The target is an Arm DNA-binding domain-containing protein from Bacteroidota.

Target sequence: MRRKKGFEYGEGKYYLTIKSSPNNITLYRESKGSAVQAYFRYKGVGKDVEWQGQWNGKEFVDSQEPRHVPEMA

Starting nanobody, numbered sequentially along the chain: QLQLVESGGGLVQAGGSMRLSCAASGTFTINSVGWHRQAPGKQRELVARISSGGTYIDDSVKGRFTISRDNTKNTVYLQMNSLKVEDTAVYYCAADVPENYSGREYAIYWGQGTQVTVSS

Structure prediction before any mutation:
Amino acid sequence: MRRKKGFEYGEGKYYLTIKSSPNNITLYRESKGSAVQAYFRYKGVGKDVEWQGQWNGKEFVDSQEPRHVPEMA
Amino acid sequence: QLQLVESGGGLVQAGGSMRLSCAASGTFTINSVGWHRQAPGKQRELVARISSGGTYIDDSVKGRFTISRDNTKNTVYLQMNSLKVEDTAVYYCAADVPENYSGREYAIYWGQGTQVTVSS
């Protein structure tokens, strides 16, 4: 058996969801830094943003909500 | 902006059939469209997906569900046959669209969901 079937999130990618009516929009990025920048950008313009974390192939990990924009990168 | 509208849900007896529709509006290039479902107390799961690369049907519904697309109407259909009580869930369509950046990142637009209830 090779791998689980079906639509899956991309392994290693970082996900966040903009909660809006009528449609939620899920964004994903290849790096945590890029995802955190998007997170704060949308929160900064008043969107209700849920941080999901990194998809590891089975579940989201690194799912703690970002507290600071990475400034050293 | 992109909107997805699901329709076709409702109450159906076990063994019956139902077709769900997901109509997309807006000026977006859609990479793929999938149907997901979420039963009470369970995680949302992918049921079927259609893209230019083909179709996917989850093993739990293979042989009973089919997915198709009518490009002239920007609509994706989920045909559900031989329905079981276990198929009861809210069904969501979701569209993957490329972002304007490198084209290597996607946004998933979710529909509002349509209830499918299968009674015994």

All structures and binding effects described here come from prediction, not from measurement.

The first mutant has tryptophan in place of Tyr56 in CDR2 and tyrosine in place of Glu99 in CDR3. Predicted binding is essentially unchanged, so the starting design remains the parent sequence. Tyr56 rests on target Lys5 and Gly6, whereas the larger tryptophan lies against Lys4 and Lys5. Position 99 trades a salt bridge with target Arg29 for contact with Leu27 and a hydrogen bond to Tyr42. Gains and losses may cancel.

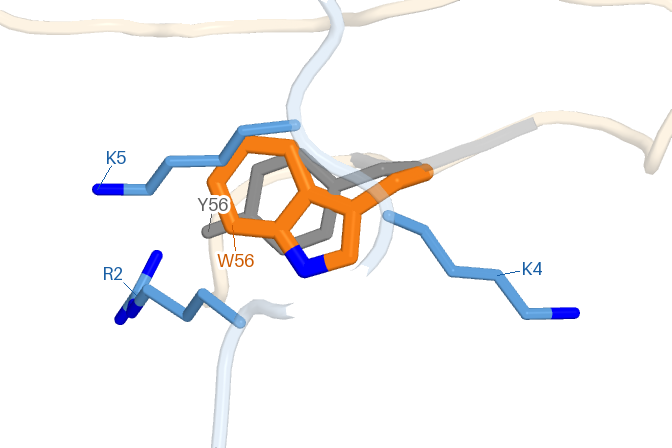
Tryptophan (orange) in place of Tyr56 (gray, overlaid on the new pose), with target Arg2, Lys4 and Lys5 in blue. Here and below, any dashes link polar atoms that lie close in one sampled model; the text goes by what most predictions agree on, which may be fewer bonds.

With serine in place of Ala107 in CDR3, predicted binding is reduced. The alanine only grazes the target strand from Ile25 to Leu27. A hydroxyl may be unwelcome beside these largely nonpolar residues, but the mutant yields no reliable pose to check this against.

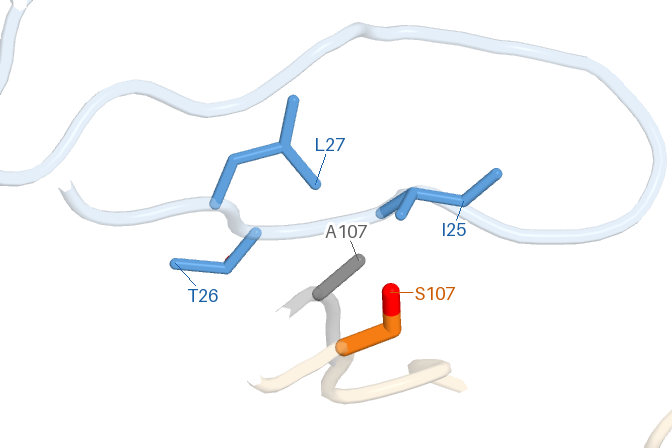
Serine in place of Ala107, beside target Ile25, Thr26 and Leu27.

A CDR3 mutant with histidine in place of Ile108 and asparagine in place of Tyr109 is predicted to bind more weakly. In the parent sequence, Ile108 contacts target Phe7, Thr26 and Tyr28 and pairs its backbone with that of Thr26, while Tyr109 covers target Ile25. More polar side chains probably suit this surface less well, although the mutant cannot be placed with confidence.

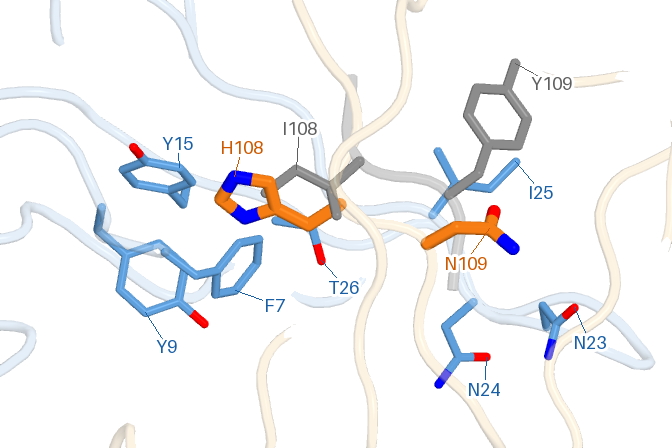
Histidine and asparagine in place of Ile108 and Tyr109, with target residues including Phe7, Ile25 and Thr26.

Tyrosine in place of Asn31 in CDR1, together with alanine in place of Asp96 in CDR3, improves predicted binding, and this mutant becomes the parent sequence. Neither original residue has a lasting contact, nor does Tyr31, and Ala96 only brushes target Glu8. The pose shifts, however: binder Tyr106 gains a hydrogen bond to the Glu8 backbone, and target Tyr28 meets binder Glu105 instead of Ile108. Removing a negative charge near Glu8 could help, but the two swaps cannot be separated.

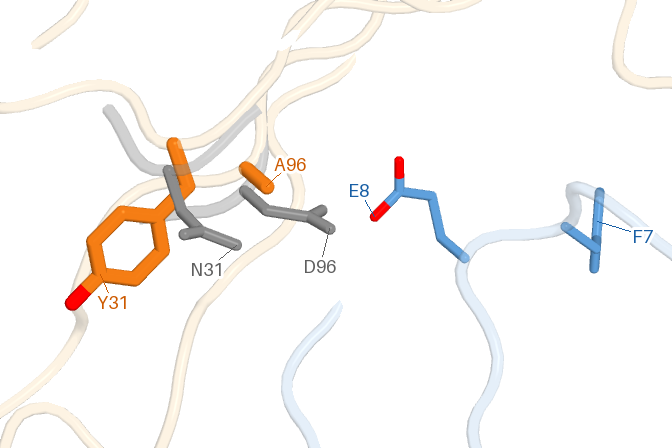
Alanine in place of Asp96 and tyrosine in place of Asn31, with target Phe7 and Glu8.

Glutamine in place of Glu105 and leucine in place of Tyr106, both in CDR3, leave predicted binding about the same and are not kept. Position 105 goes from lying against target Tyr28 to hydrogen bonding with its backbone. Leu106 still reaches Tyr28 but lacks the tyrosine's bond to the target Glu8 backbone, so one hydrogen bond may offset the other.

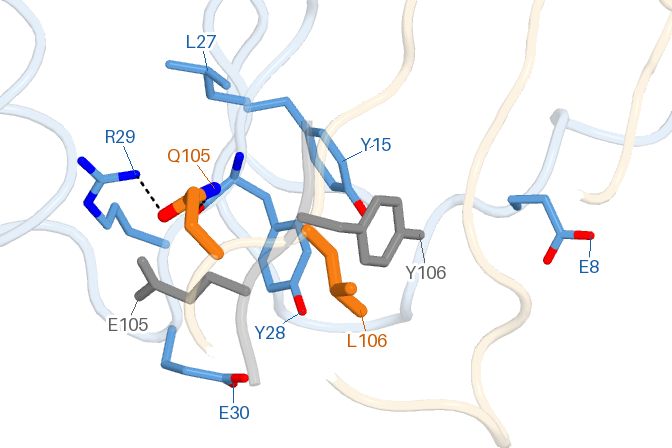
Glutamine and leucine in place of Glu105 and Tyr106, with target residues including Glu8, Tyr28 and Arg29.

Next come glutamate in place of Arg49 in CDR2 and glycine in place of Ala107. Predicted binding is reduced. Glu49 settles against target Lys5 and Phe7, where arginine only skims Gly6 to Glu8. Gly107 loses a faint contact with target Ile25, and binder Tyr106 loses its hydrogen bond to Glu8. Glycine may loosen CDR3, though the charge reversal could also be responsible.

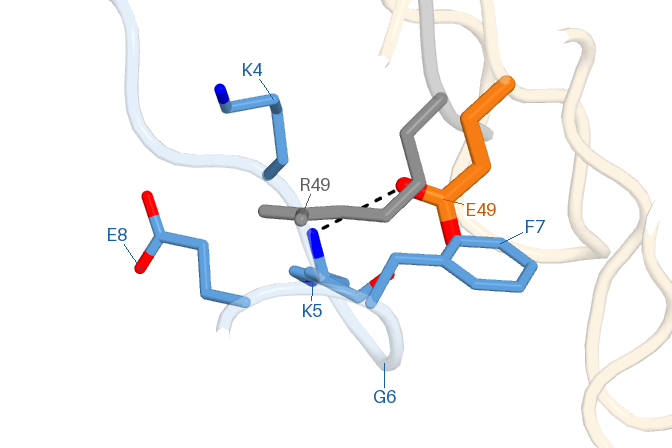
Glutamate in place of Arg49, with target Lys4 through Glu8.

With alanine in place of Ser32 and methionine in place of Val33, both in CDR1, the nanobody is predicted to bind more tightly. Both swaps enter the parent sequence. Position 32 gives up a hydrogen bond to target Glu8 and sits against Phe7, which Met33 also touches lightly, whereas valine has no stable contact. Nonpolar cover for this aromatic ring seems worth more than the lost bond.

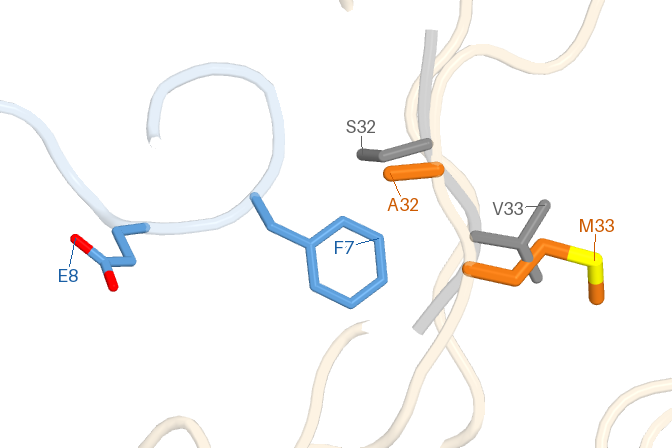
Alanine and methionine in place of Ser32 and Val33, near target Phe7 and Glu8.

Histidine in place of Ala95, at the base of CDR3, reduces predicted binding. Either residue makes only glancing contact with target Phe7, so the contacts do not explain the loss. The ring may be too bulky for this part of the nanobody.

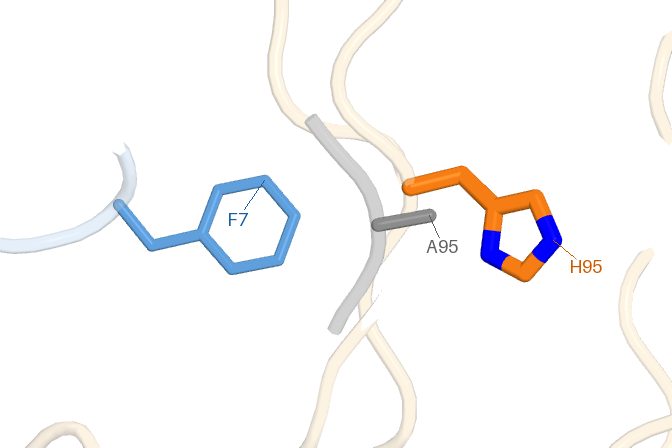
Histidine in place of Ala95, near target Phe7.

Tyrosine in place of Ile57 in CDR2 improves predicted binding and is carried forward. Neither side chain engages the target consistently. An indirect effect, perhaps on the shape of CDR2, is possible, but the contacts offer no explanation.

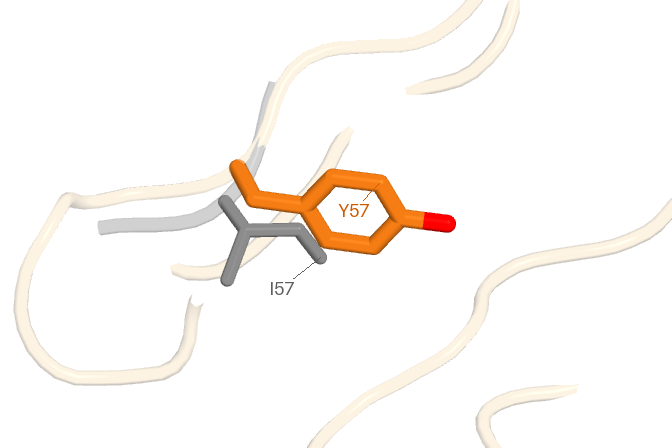
Tyrosine in place of Ile57, with no target residue close enough to draw.

Predicted binding is reduced with histidine in place of Arg49. In the current parent sequence, arginine lies against target Phe7 and Lys4, despite sharing the lysine's charge. Histidine keeps only Phe7. Framework contacts also go: the hydrogen bond from binder His36 to the Phe7 backbone, binder Leu46 against target Glu8, and binder Trp110 against target Thr26. The shorter side chain may let the target sit less snugly.

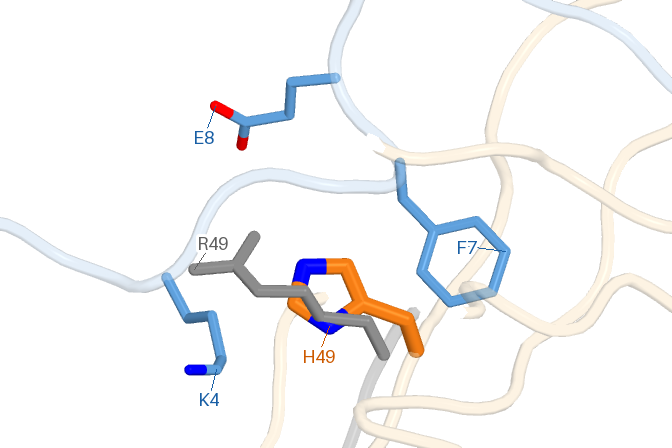
Histidine in place of Arg49, with target Lys4, Phe7 and Glu8.

Phenylalanine in place of Tyr109 leaves predicted binding effectively unchanged, and tyrosine stays. Both rings rest on target Ile25, which suggests that the ring supplies the contact and the hydroxyl adds little.

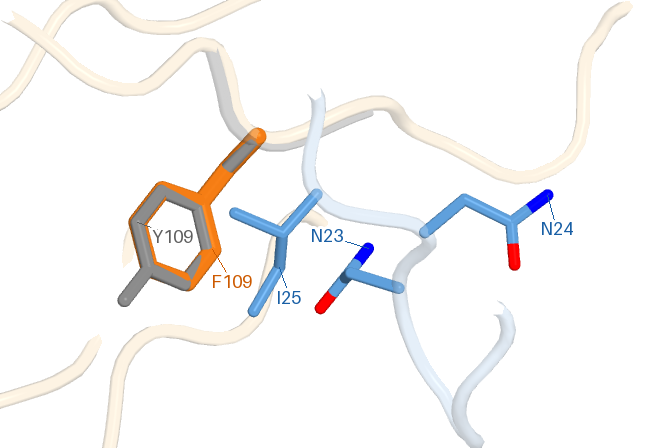
Phenylalanine in place of Tyr109, beside target Asn23, Asn24 and Ile25.

The mutant with glutamate in place of Tyr31 and tyrosine in place of Glu99 is predicted to bind far more weakly. Position 31 contacts target Lys5 either way. Tyr99 retains target Leu27 but forfeits the salt bridge with Arg29, and binder Arg49 parts from target Lys4. The same swap at 99 is tolerated in the first mutant, which casts suspicion on losing Tyr31, although both the companion swap and the parent sequence differ.

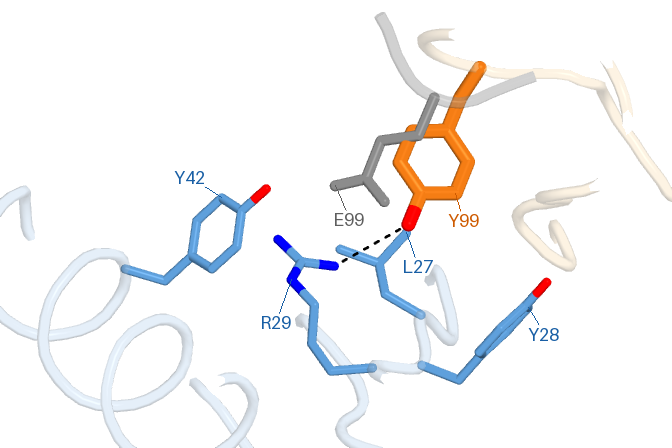
Tyrosine in place of Glu99, with target Leu27, Tyr28, Arg29 and Tyr42.

With proline in place of Thr29 in CDR1 and leucine in place of Glu105, predicted binding is improved, and the parent sequence takes both. Position 29 has no persistent contact before or after. Leu105 lies against target Tyr28 and Arg29 as glutamate does, but without the salt bridge to Arg29. Leucine may better match the ring and the arginine's aliphatic stem, or proline may stiffen CDR1 usefully.

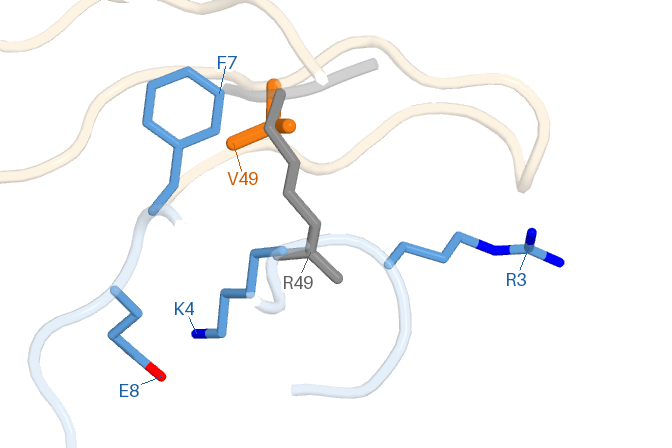
Valine in place of Arg49, with target Arg3, Lys4, Phe7 and Glu8.



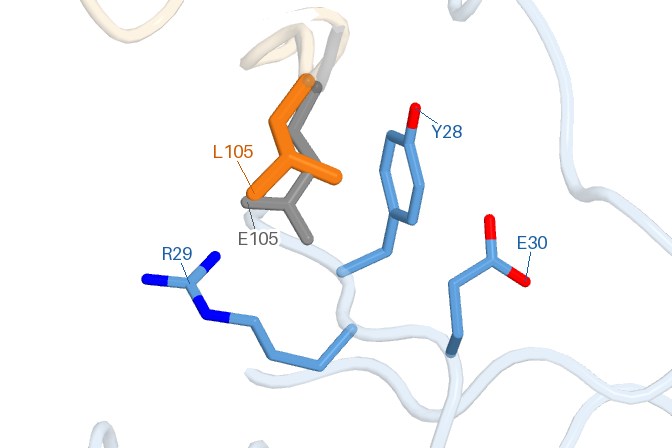
Leucine in place of Glu105, beside target Tyr28, Arg29 and Glu30.

Isoleucine in place of Tyr31 and glutamate in place of Leu105 greatly reduce predicted binding. Glu105 keeps target Tyr28 and restores the salt bridge to Arg29, though it no longer packs against that residue. Ile31 lacks the tyrosine's light touch on target Lys5, which binder Tyr106 also leaves. Both mutants that remove Tyr31 fare very badly, hinting that it matters more than its sparse contacts suggest, but neither isolates it.

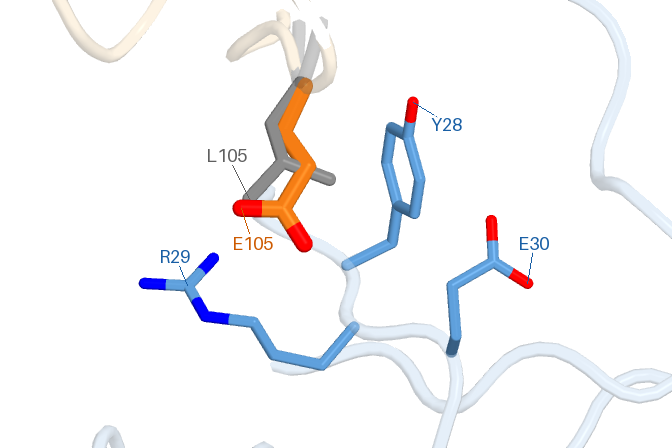
Glutamate in place of Leu105, beside target Tyr28, Arg29 and Glu30.

Predicted binding falls sharply with leucine in place of Phe28 in CDR1 and tyrosine in place of Ala96. Tyr96 contacts target Phe7, as alanine does, and binder Tyr31 joins it there, but framework His36 and Leu46 lose their hold on that residue. The large side chain may push Phe7 from its seat. Binder position 28 has no regular target contact in either form, though it could support the loop.

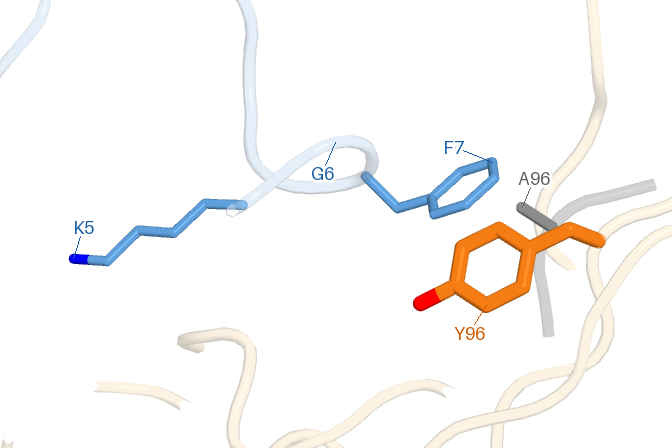
Tyrosine in place of Ala96, with target Lys5, Gly6 and Phe7.

A mutant carrying glycine in place of Ala32 and phenylalanine in place of Tyr106 is predicted to bind more weakly. Without its methyl group, position 32 hardly reaches target Phe7. Phe106 keeps target Lys5 but loses Gly6, and binder Arg49 loses the salt bridge it makes with target Glu8 in the parent sequence. Either trimmed side chain could account for the decline.

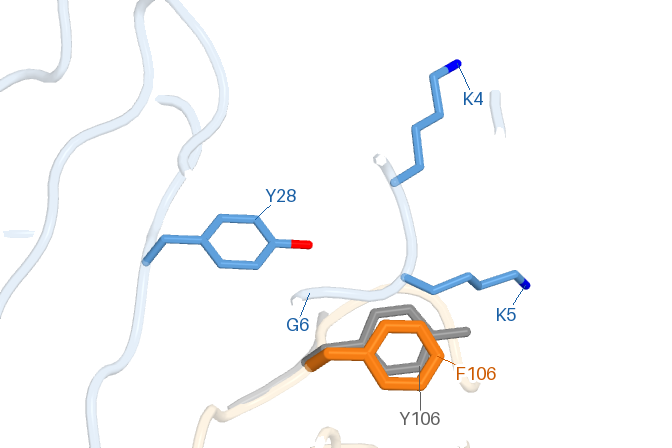
Phenylalanine in place of Tyr106, with target Lys4, Lys5, Gly6 and Tyr28.

The best design carries Pro29, Tyr31, Ala32, Met33, Tyr57, Ala96 and Leu105. It has a confidently modelled interface and is predicted to bind far more tightly than the starting nanobody. It retains Arg49: valine in place of Arg49, tried just before the Pro29 and Leu105 pair, reduces predicted binding. Valine keeps target Lys4 and Phe7 and removes the like charge beside Lys4, so its contacts do not explain that loss.

Final sequence: QLQLVESGGGLVQAGGSMRLSCAASGTFPIYAMGWHRQAPGKQRELVARISSGGTYYDDSVKGRFTISRDNTKNTVYLQMNSLKVEDTAVYYCAAAVPENYSGRLYAIYWGQGTQVTVSS

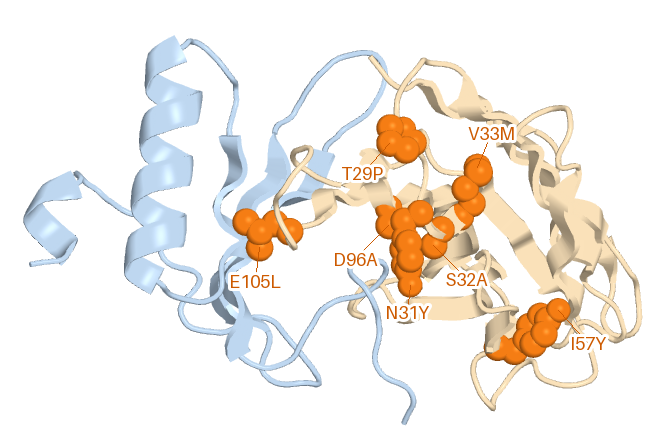
The final complex, with the target pale blue, the binder pale orange and the side chains that differ from the start as orange spheres.

The predictions favor a close-fitting seat for target Phe7, built from binder Ala32, His36, Leu46, Arg49, Ala94 and Ala96. Alanine suits positions 32 and 96, while arginine at 49, which ends up paired with target Glu8, outperforms every alternative tried. Along the target strand, binder Ile108 and Trp110 make backbone hydrogen bonds to Thr26 and the adjoining Asn24, and either tyrosine or phenylalanine at 109 covers target Ile25. Farther on, binder Glu99 pairs with target Arg29, and Leu105 offers a nonpolar surface to target Tyr28 and Arg29. Binder Tyr57 is favored without direct contact, and Tyr31 is probably worth keeping. The predictions disfavor histidine at 95 and serine at 107 and, less certainly because the swaps come in pairs, bulk at 96, glycine at 32 or 107, and polar replacements at 108 and 109.